# Mutations at a nanobody interface with a CENP-V/GFA domain-containing protein

The target was the CENP-V/GFA domain-containing protein from Sulfurovum sp. FS06-10.

Target sequence: MGSIIYAECECGYKKDRMLIGGGMANFNRRCNFPYYCDTCNAIIVHNAFIEPAYCTCGNLLVRYDNEDLSTKNPETRICFTWGANNQKLILTHNKYLCPECKKYGLEWSASGCWD

Starting nanobody, numbered sequentially rather than by an antibody scheme: QVQLQESGGGLVQAGGSLRLSCAASERTSSISEMGWFRQGPGKEREFAAAISWSDGSTYYADSVKGRFTISRDNDKNTVYLQMNSLKPDDTAVYYCAAEVYRFDSSGNSVSNEFYWGQGTQVTVSS

Here is the predicted structure of the unmutated complex.
Amino acid sequence: MGSIIYAECECGYKKDRMLIGGGMANFNRRCNFPYYCDTCNAIIVHNAFIEPAYCTCGNLLVRYDNEDLSTKNPETRICFTWGANNQKLILTHNKYLCPECKKYGLEWSASGCWD
Amino acid sequence: QVQLQESGGGLVQAGGSLRLSCAASERTSSISEMGWFRQGPGKEREFAAAISWSDGSTYYADSVKGRFTISRDNDKNTVYLQMNSLKPDDTAVYYCAAEVYRFDSSGNSVSNEFYWGQGTQVTVSS
Repeated sequence: MGSIIYAECECGYKKDRMLIGGGMANFNRRCNFPYYCDTCNAIIVHNAFIEPAYCTCGNLLVRYDNEDLSTKNPETRICFTWGANNQKLILTHNKYLCPECKKYGLEWSASGCWD
Repeated sequence: QVQLQESGGGLVQAGGSLRLSCAASERTSSISEMGWFRQGPGKEREFAAAISWSDGSTYYADSVKGRFTISRDNDKNTVYLQMNSLKPDDTAVYYCAAEVYRFDSSGNSVSNEFYWGQGTQVTVSS
């Protein structure tokens, strides 16, 4: 089971129903997470077990927990620990880089669980 | 913190049955899923079965479908694995697992945690 999240920016940009994580059945093979494509100006959900991450446009994706994509006001909002490596994938209450307006106004929200 | 207690492992002949149990240390509304993984000799730990705590949906690895049945006790944080038609290839340490989501009261903060039991040995003789 995983989380359903969405993103909203002060500029009006939205991305709904991102299916994050992977659940027990995908424990060692899939952990979906949001990535930034600066070419497509979009949030791309991509499997964090597959690195490096490429967009369909061919360009390299940047995972949204990258320090450069958020303000430096640390809080923990979403934490995932998957696979044998005990890695944590974290989104916080910080403001994140909006793919549309390129300002730090993007925020994450959670709305339920998926399978 | 959630602690998991497995029981019910042992030695059984091929074609036989075993029933595993796993209890979580405390009642909590934040458990989202409980299930079983297994690790055979010389193999990586693999998913076997899971049951969703919200709607009771069940999920099985292809290697156990039709032979294993996962269930839960509605009044307890307890999950069961009924293992029928056991084969020597089912020999493994079976680990109970629990997935926990925590939502804060002020917003949409979500924390996802994964807890493991210590494992119980199942040995299927030919």

All structures were generated by modelling, and every effect on binding was predicted from those structures rather than measured.

## The surface around target Met1 and Met24

With Glu33→Met in CDR1 and Asn108→Thr in CDR3, the first design was expected to equal the starting nanobody in binding the target. Glu33 had hydrogen-bonded to the backbone of target Met1 and Met24 and packed against both. Methionine kept only the packing on Met24, but binder Glu99 and Tyr101 formed new hydrogen bonds to the target's Met1 backbone and Ser3, respectively, which may have compensated. Position 108 only grazed the target with either side chain. The starting sequence remained the baseline.

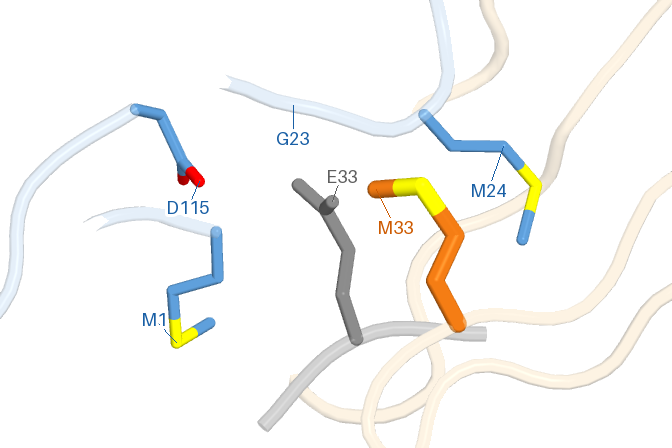
Glu33→Met beside target Met1, Gly23, Met24 and Asp115, with the old side chain in gray, the new one in orange and target residues in blue. The close-ups each come from a single predicted structure, whose polar contacts are dashed; the text goes by what most predictions agree on, which may be fewer bonds.

For Ala50→Trp in CDR2, predicted affinity was severely compromised. The alanine methyl group had rested against target Met24, as did the binder's framework residues Phe37 and Phe47. The tryptophan design yielded no reliable pose, so its contacts could not be assessed. The large indole probably took up the room that Met24 needed, and alanine was retained.

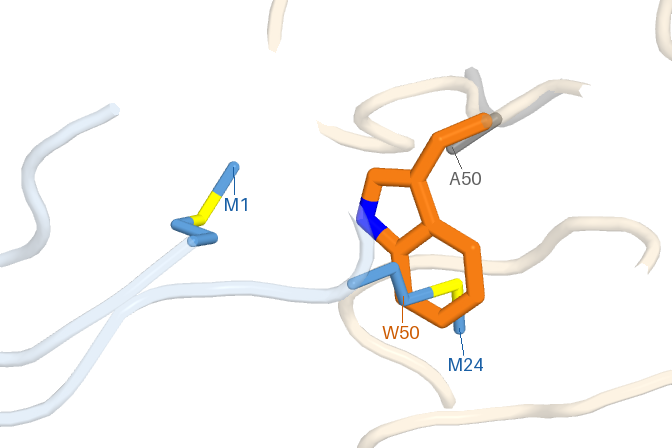
Ala50→Trp, laid onto the earlier design's pose, with target Met1 and Met24.

Glu99→Gln in CDR3 strengthened predicted binding. The glutamate had packed against target Met1 and Trp82, whereas the glutamine hydrogen-bonded to the Met1 backbone. The pose shifted, and binder Glu33 and Asn112 lost their packing on target Met1 and Phe80, respectively. Glutamine is about the size of glutamate, but it is neutral and can donate hydrogen bonds, so it plausibly spared the interface the cost of burying a charge among nonpolar groups. This design became the baseline.

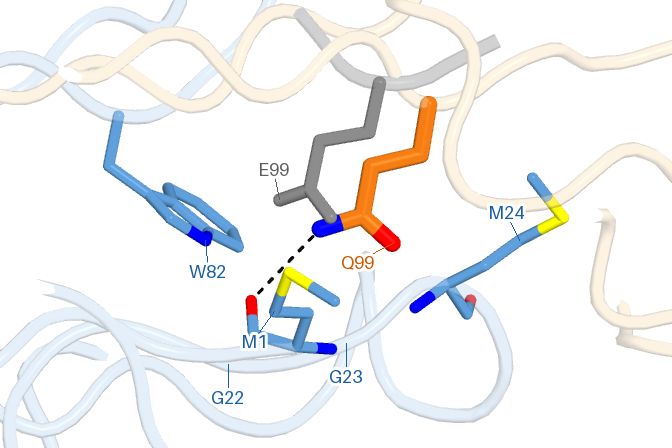
Glu99→Gln among target Met1, Gly22, Gly23, Met24 and Trp82.

## CDR3 along the target's strands

The next design combined Tyr101→Leu and Asn108→Lys in CDR3 and was predicted to be an improved binder. In the shifted pose, Tyr101 had packed against target Met1 and Cys113 and hydrogen-bonded to the backbone of Gly112 and Cys113. Leucine preserved the packing without those bonds. Asn108 had contacted target His93 and Ser109 and used its side chain to bond to the Ala110 backbone, while Lys108 paired with Ala110 backbone to backbone. Elsewhere, binder Phe103 reached target Cys113, and binder Glu33 and Ser109 gained hydrogen bonds to the backbone of target Met24 and Ile78, respectively. A better seating of the loop may explain the gain, although neither mutation could be credited alone. Both were carried forward.

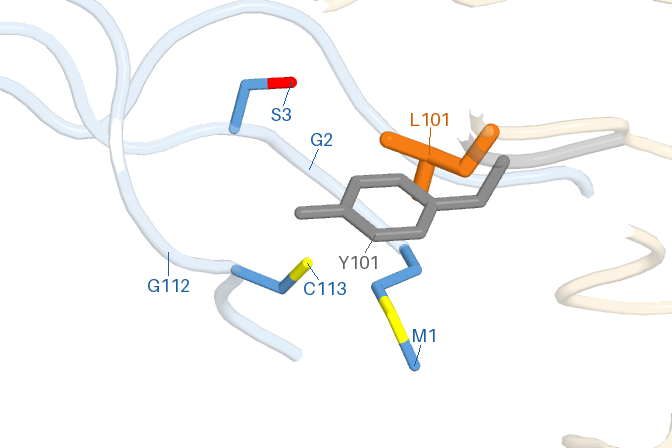
Tyr101→Leu with target Met1, Gly2, Ser3, Gly112 and Cys113.

When Gly107→Ser was introduced into CDR3, modelled affinity improved. The glycine had made only glancing contact with target Ala110 and Ser111. Ser107 hydrogen-bonded to target His93 through its own backbone, and binder Val110 gained packing against target Ser3 and Phe80, although binder Phe103 left Cys113. Because the new bond did not use the hydroxyl, the benefit may have come from loop shape: serine is less flexible than glycine and adds little bulk. The mutation joined the baseline.

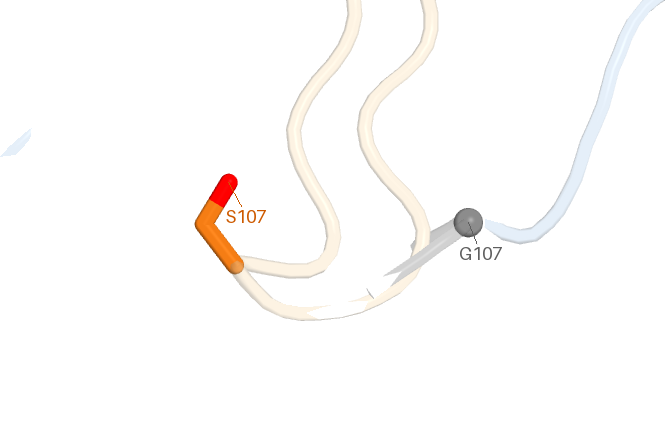
Gly107→Ser, with the old binder laid onto the new pose and no target residue near enough to be drawn.

Given Ser111→Thr in CDR3, the design was expected to match the baseline. The serine had lightly touched target Thr81, and the threonine brushed both Thr81 and Ile78. The backbone of binder Asn112 gained a hydrogen bond to Thr81, while binder Ser109 lost its bonds to target Ile78 and His93. These changes apparently offset one another, and the extra methyl group found little to pack against. Serine stayed.

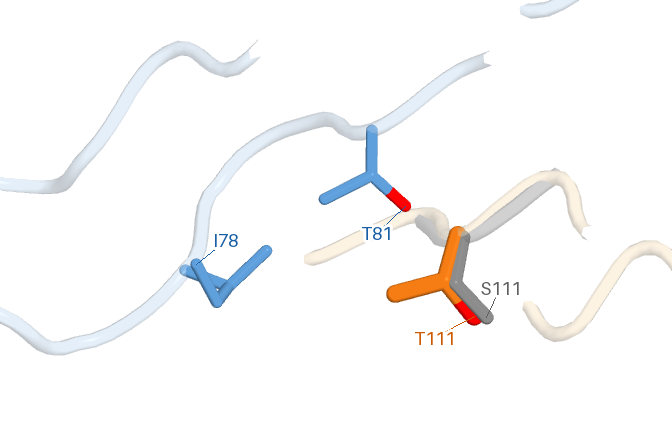
Ser111→Thr next to target Ile78 and Thr81.

## The CDR2 edge and the CDR3 hydrogen bonds

For Ser57→Arg in CDR2, predicted affinity was essentially unaltered. The serine had no consistent contact with the target, and the arginine only just reached target Asp115. Despite the opposite charges, no salt bridge was seen. A long, flexible side chain at the edge of an interface can remain largely in water, which may be why it added nothing. It was not adopted.

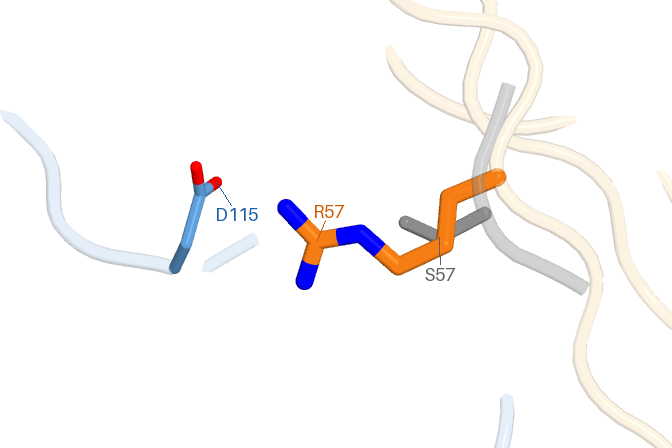
Ser57→Arg near target Asp115.

Gln99→Tyr greatly weakened predicted binding. The tyrosine packed against target Met1, Met24 and Trp82 but gave up the glutamine's hydrogen bond to the Met1 backbone. Binder Glu33 exchanged its own bond to that backbone for packing, binder Leu101 moved from Met1 to target Gly2, and binder Ser109 lost its bond to target Ile78. The ring appeared to disturb the polar contacts around Met1, and the added nonpolar contact did not repay that loss. Glutamine was retained.

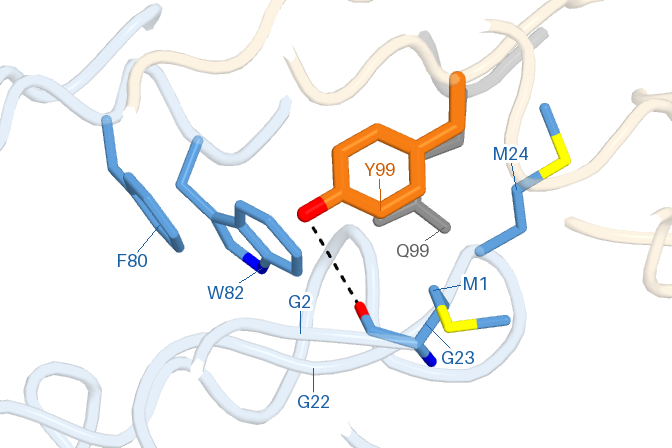
Gln99→Tyr surrounded by target Met1, Gly2, Gly22, Gly23, Met24, Phe80 and Trp82.

The design carrying Ser107→Thr and Ser109→Asp was predicted to be a much poorer binder. Thr107 only skimmed target His93, without the serine's backbone hydrogen bond. Binder Ser109 had bonded to His93 and the Ile78 backbone and packed against Cys79, whereas the aspartate merely lay against target Arg77. Binder Val110 also lost its packing on Phe80 and its backbone pairing with Thr81, and new contacts at target Gly22 and Met24 were not enough to compensate. Either the branched threonine or the charged aspartate, which cannot donate a hydrogen bond as a hydroxyl does, could have loosened the loop from the target strand. Neither was kept.

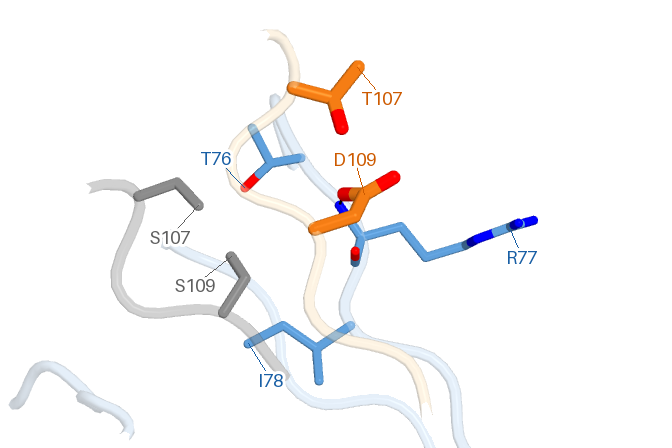
Ser109→Asp and Ser107→Thr, with the old binder laid onto the new pose, near target Thr76, Arg77 and Ile78.

With Tyr59→Trp in CDR2, computed affinity was maintained. Both rings sat at the margin of the interface in faint contact with target Ala25. The larger ring evidently found no further surface to cover, and the baseline did not change.

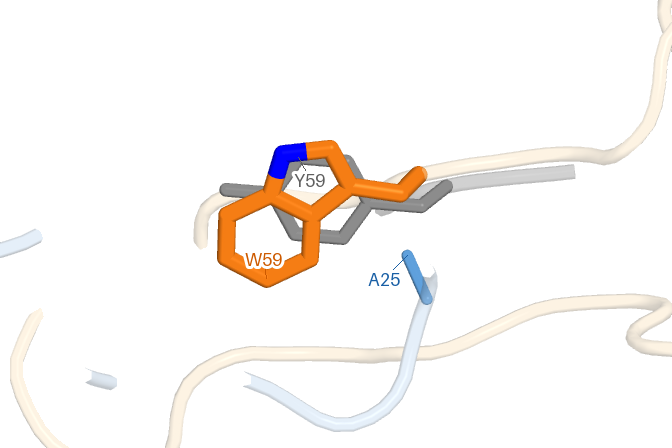
Tyr59→Trp beside target Ala25.

Given Gln99→Ile and Lys108→Phe, the design was expected to fall far short of the baseline. Isoleucine packed against target Gly23 and Met24 but could not hydrogen-bond to the Met1 backbone. Phe108 kept the lysine's packing on target Ser109 and lost its backbone bonds to His93 and Ala110. Binder Leu101, Phe103 and Ser109 also lost contacts with target Met1, Gly112 and Ile78, respectively. The result agreed with the tyrosine design in suggesting that packing was no substitute for the amide at position 99, but the two mutations could not be separated. Both were discarded.

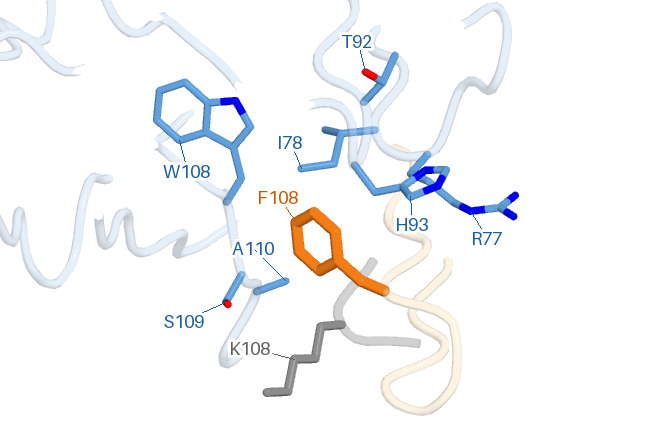
Lys108→Phe with target Arg77, Ile78, Thr92, His93, Trp108, Ser109 and Ala110.

## Packing from target Trp82 to Cys113

For Phe114→Met in CDR3, predicted affinity was heavily compromised. The phenylalanine had packed against target Gly23, Phe27, Trp82 and Gly83, with its backbone paired to Gly83. Methionine touched Met24 and Phe27 but lost Gly23, Trp82 and Gly83, including the backbone pairing, while binder Gln99 gained a bond to the target's Gly22 backbone. A flat, rigid ring probably suited this surface of aromatic residues and glycines better than a flexible chain of similar hydrophobicity. Phenylalanine stayed in place.

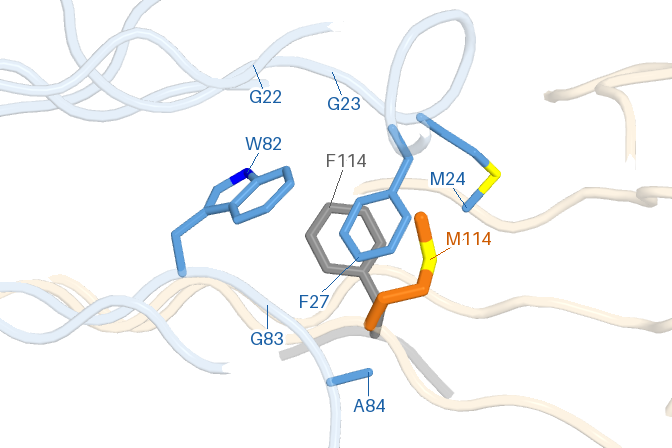
Phe114→Met among target Gly22, Gly23, Met24, Phe27, Trp82, Gly83 and Ala84.

Glu33→Leu sharply weakened predicted binding. Leucine packed only against target Met1, losing the glutamate's hydrogen bonds to the Met1 and Met24 backbone and its packing on Met24. Binder Ser32 and Ala97 also lost contact with Met1 and Met24, respectively, and relief of the like-charge approach between binder Asp55 and target Asp115 did not rescue the design. Lost hydrogen bonds may not have been the whole explanation, since methionine had been tolerated here, albeit in an earlier background and with a second mutation. That unbranched side chain had still reached Met24, which the leucine did not. Glutamate was retained.

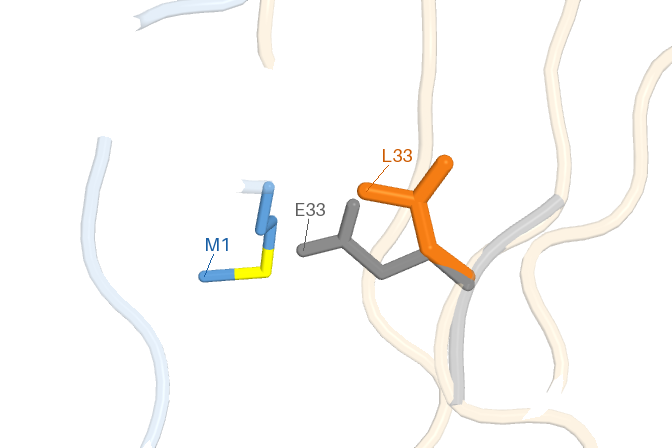
Glu33→Leu beside target Met1, with the old binder laid onto the new pose.

The Leu101→Thr design was predicted to be an equivalent binder. Threonine kept the packing on target Met1 but no longer reached Cys113, and the backbone of binder Asn112 gained a hydrogen bond to target Thr81. Tyrosine, leucine and threonine had all been accommodated here, suggesting that contact with Met1 mattered more than the exact side chain. Leucine remained in the baseline.

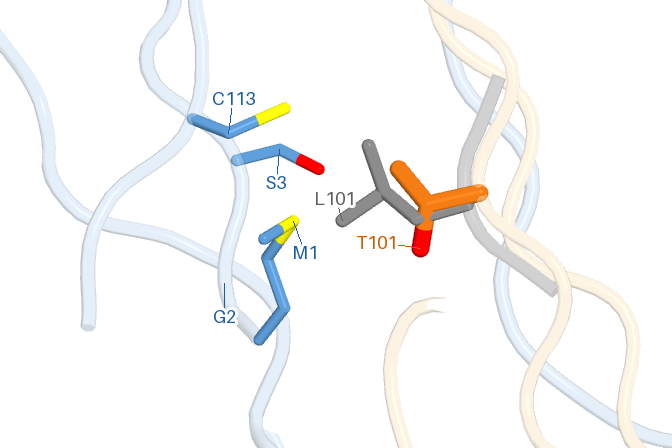
Leu101→Thr with target Met1, Gly2, Ser3 and Cys113.

With Phe103→Met and Ser107→Phe together, modelled affinity worsened greatly. Phe103 had covered target Ala110, Ser111 and Gly112, whereas methionine contacted only Gly112. Phe107 grazed target Arg77 and His93 and lacked the serine's backbone bond to His93. Binder Leu101 left Met1, and binder Asn112 lost its side-chain bonds to target Ser3 and Thr81 while gaining one to the Met1 backbone. Reduced coverage at position 103, added bulk at position 107, or both could have unseated the loop. Neither mutation was carried forward.

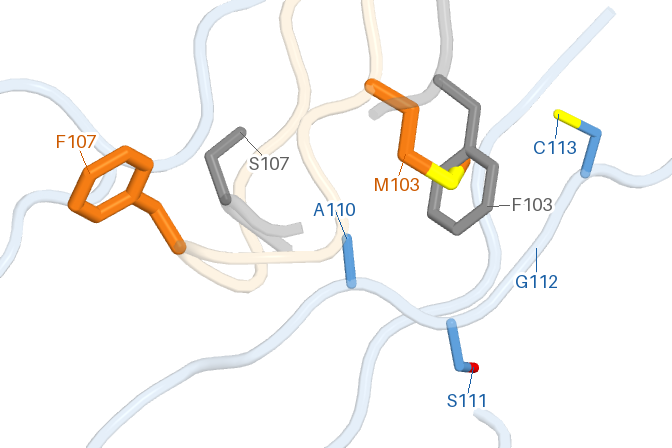
Phe103→Met and Ser107→Phe with target Ala110, Ser111, Gly112 and Cys113.

## The resulting interface

The best design overall carried Glu99→Gln, Tyr101→Leu, Gly107→Ser and Asn108→Lys, all in CDR3. It was predicted to bind far better than the starting nanobody, and its interface was modelled with confidence.

Final sequence: QVQLQESGGGLVQAGGSLRLSCAASERTSSISEMGWFRQGPGKEREFAAAISWSDGSTYYADSVKGRFTISRDNDKNTVYLQMNSLKPDDTAVYYCAAQVLRFDSSSKSVSNEFYWGQGTQVTVSS

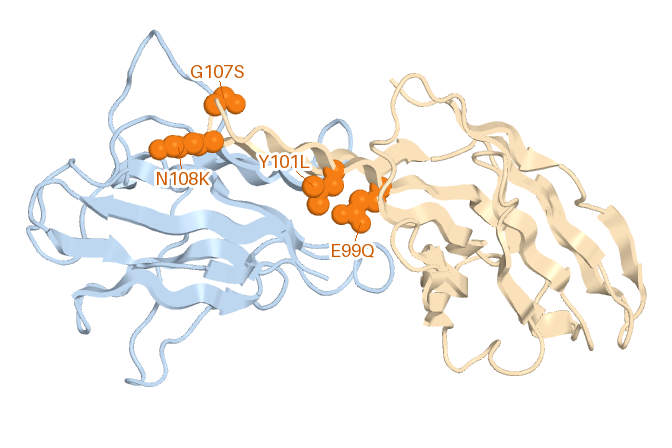
The whole final complex, with the target in pale blue, the binder in pale orange and the side chains that differ from the start as orange spheres.

The predictions favored a binder that enclosed target Met24 with Phe37, Phe47 and the small side chains of Ala50 and Ala97, while satisfying the nearby target backbone with Glu33 and the neutral amide of Gln99. They favored an aromatic ring at binder position 114, against target Phe27 and Trp82. Along CDR3, the preferred design used small serines at 107 and 109 near target His93, backbone pairing from Lys108, Val110 and Asn112 to the target's strands, and Phe103 across target Ala110 to Gly112, although the evidence for positions 103, 108 and 109 came from paired mutations.

Binder positions 57, 59, 101 and 111 accepted substitutions with little predicted effect. The models argued against bulk at position 50, leucine at 33, methionine at 114, and large or nonpolar replacements for Gln99. Less directly, they cautioned against larger or charged side chains at 107 and 109, where designs that lost the loop's backbone hydrogen bonds to the target fared poorly.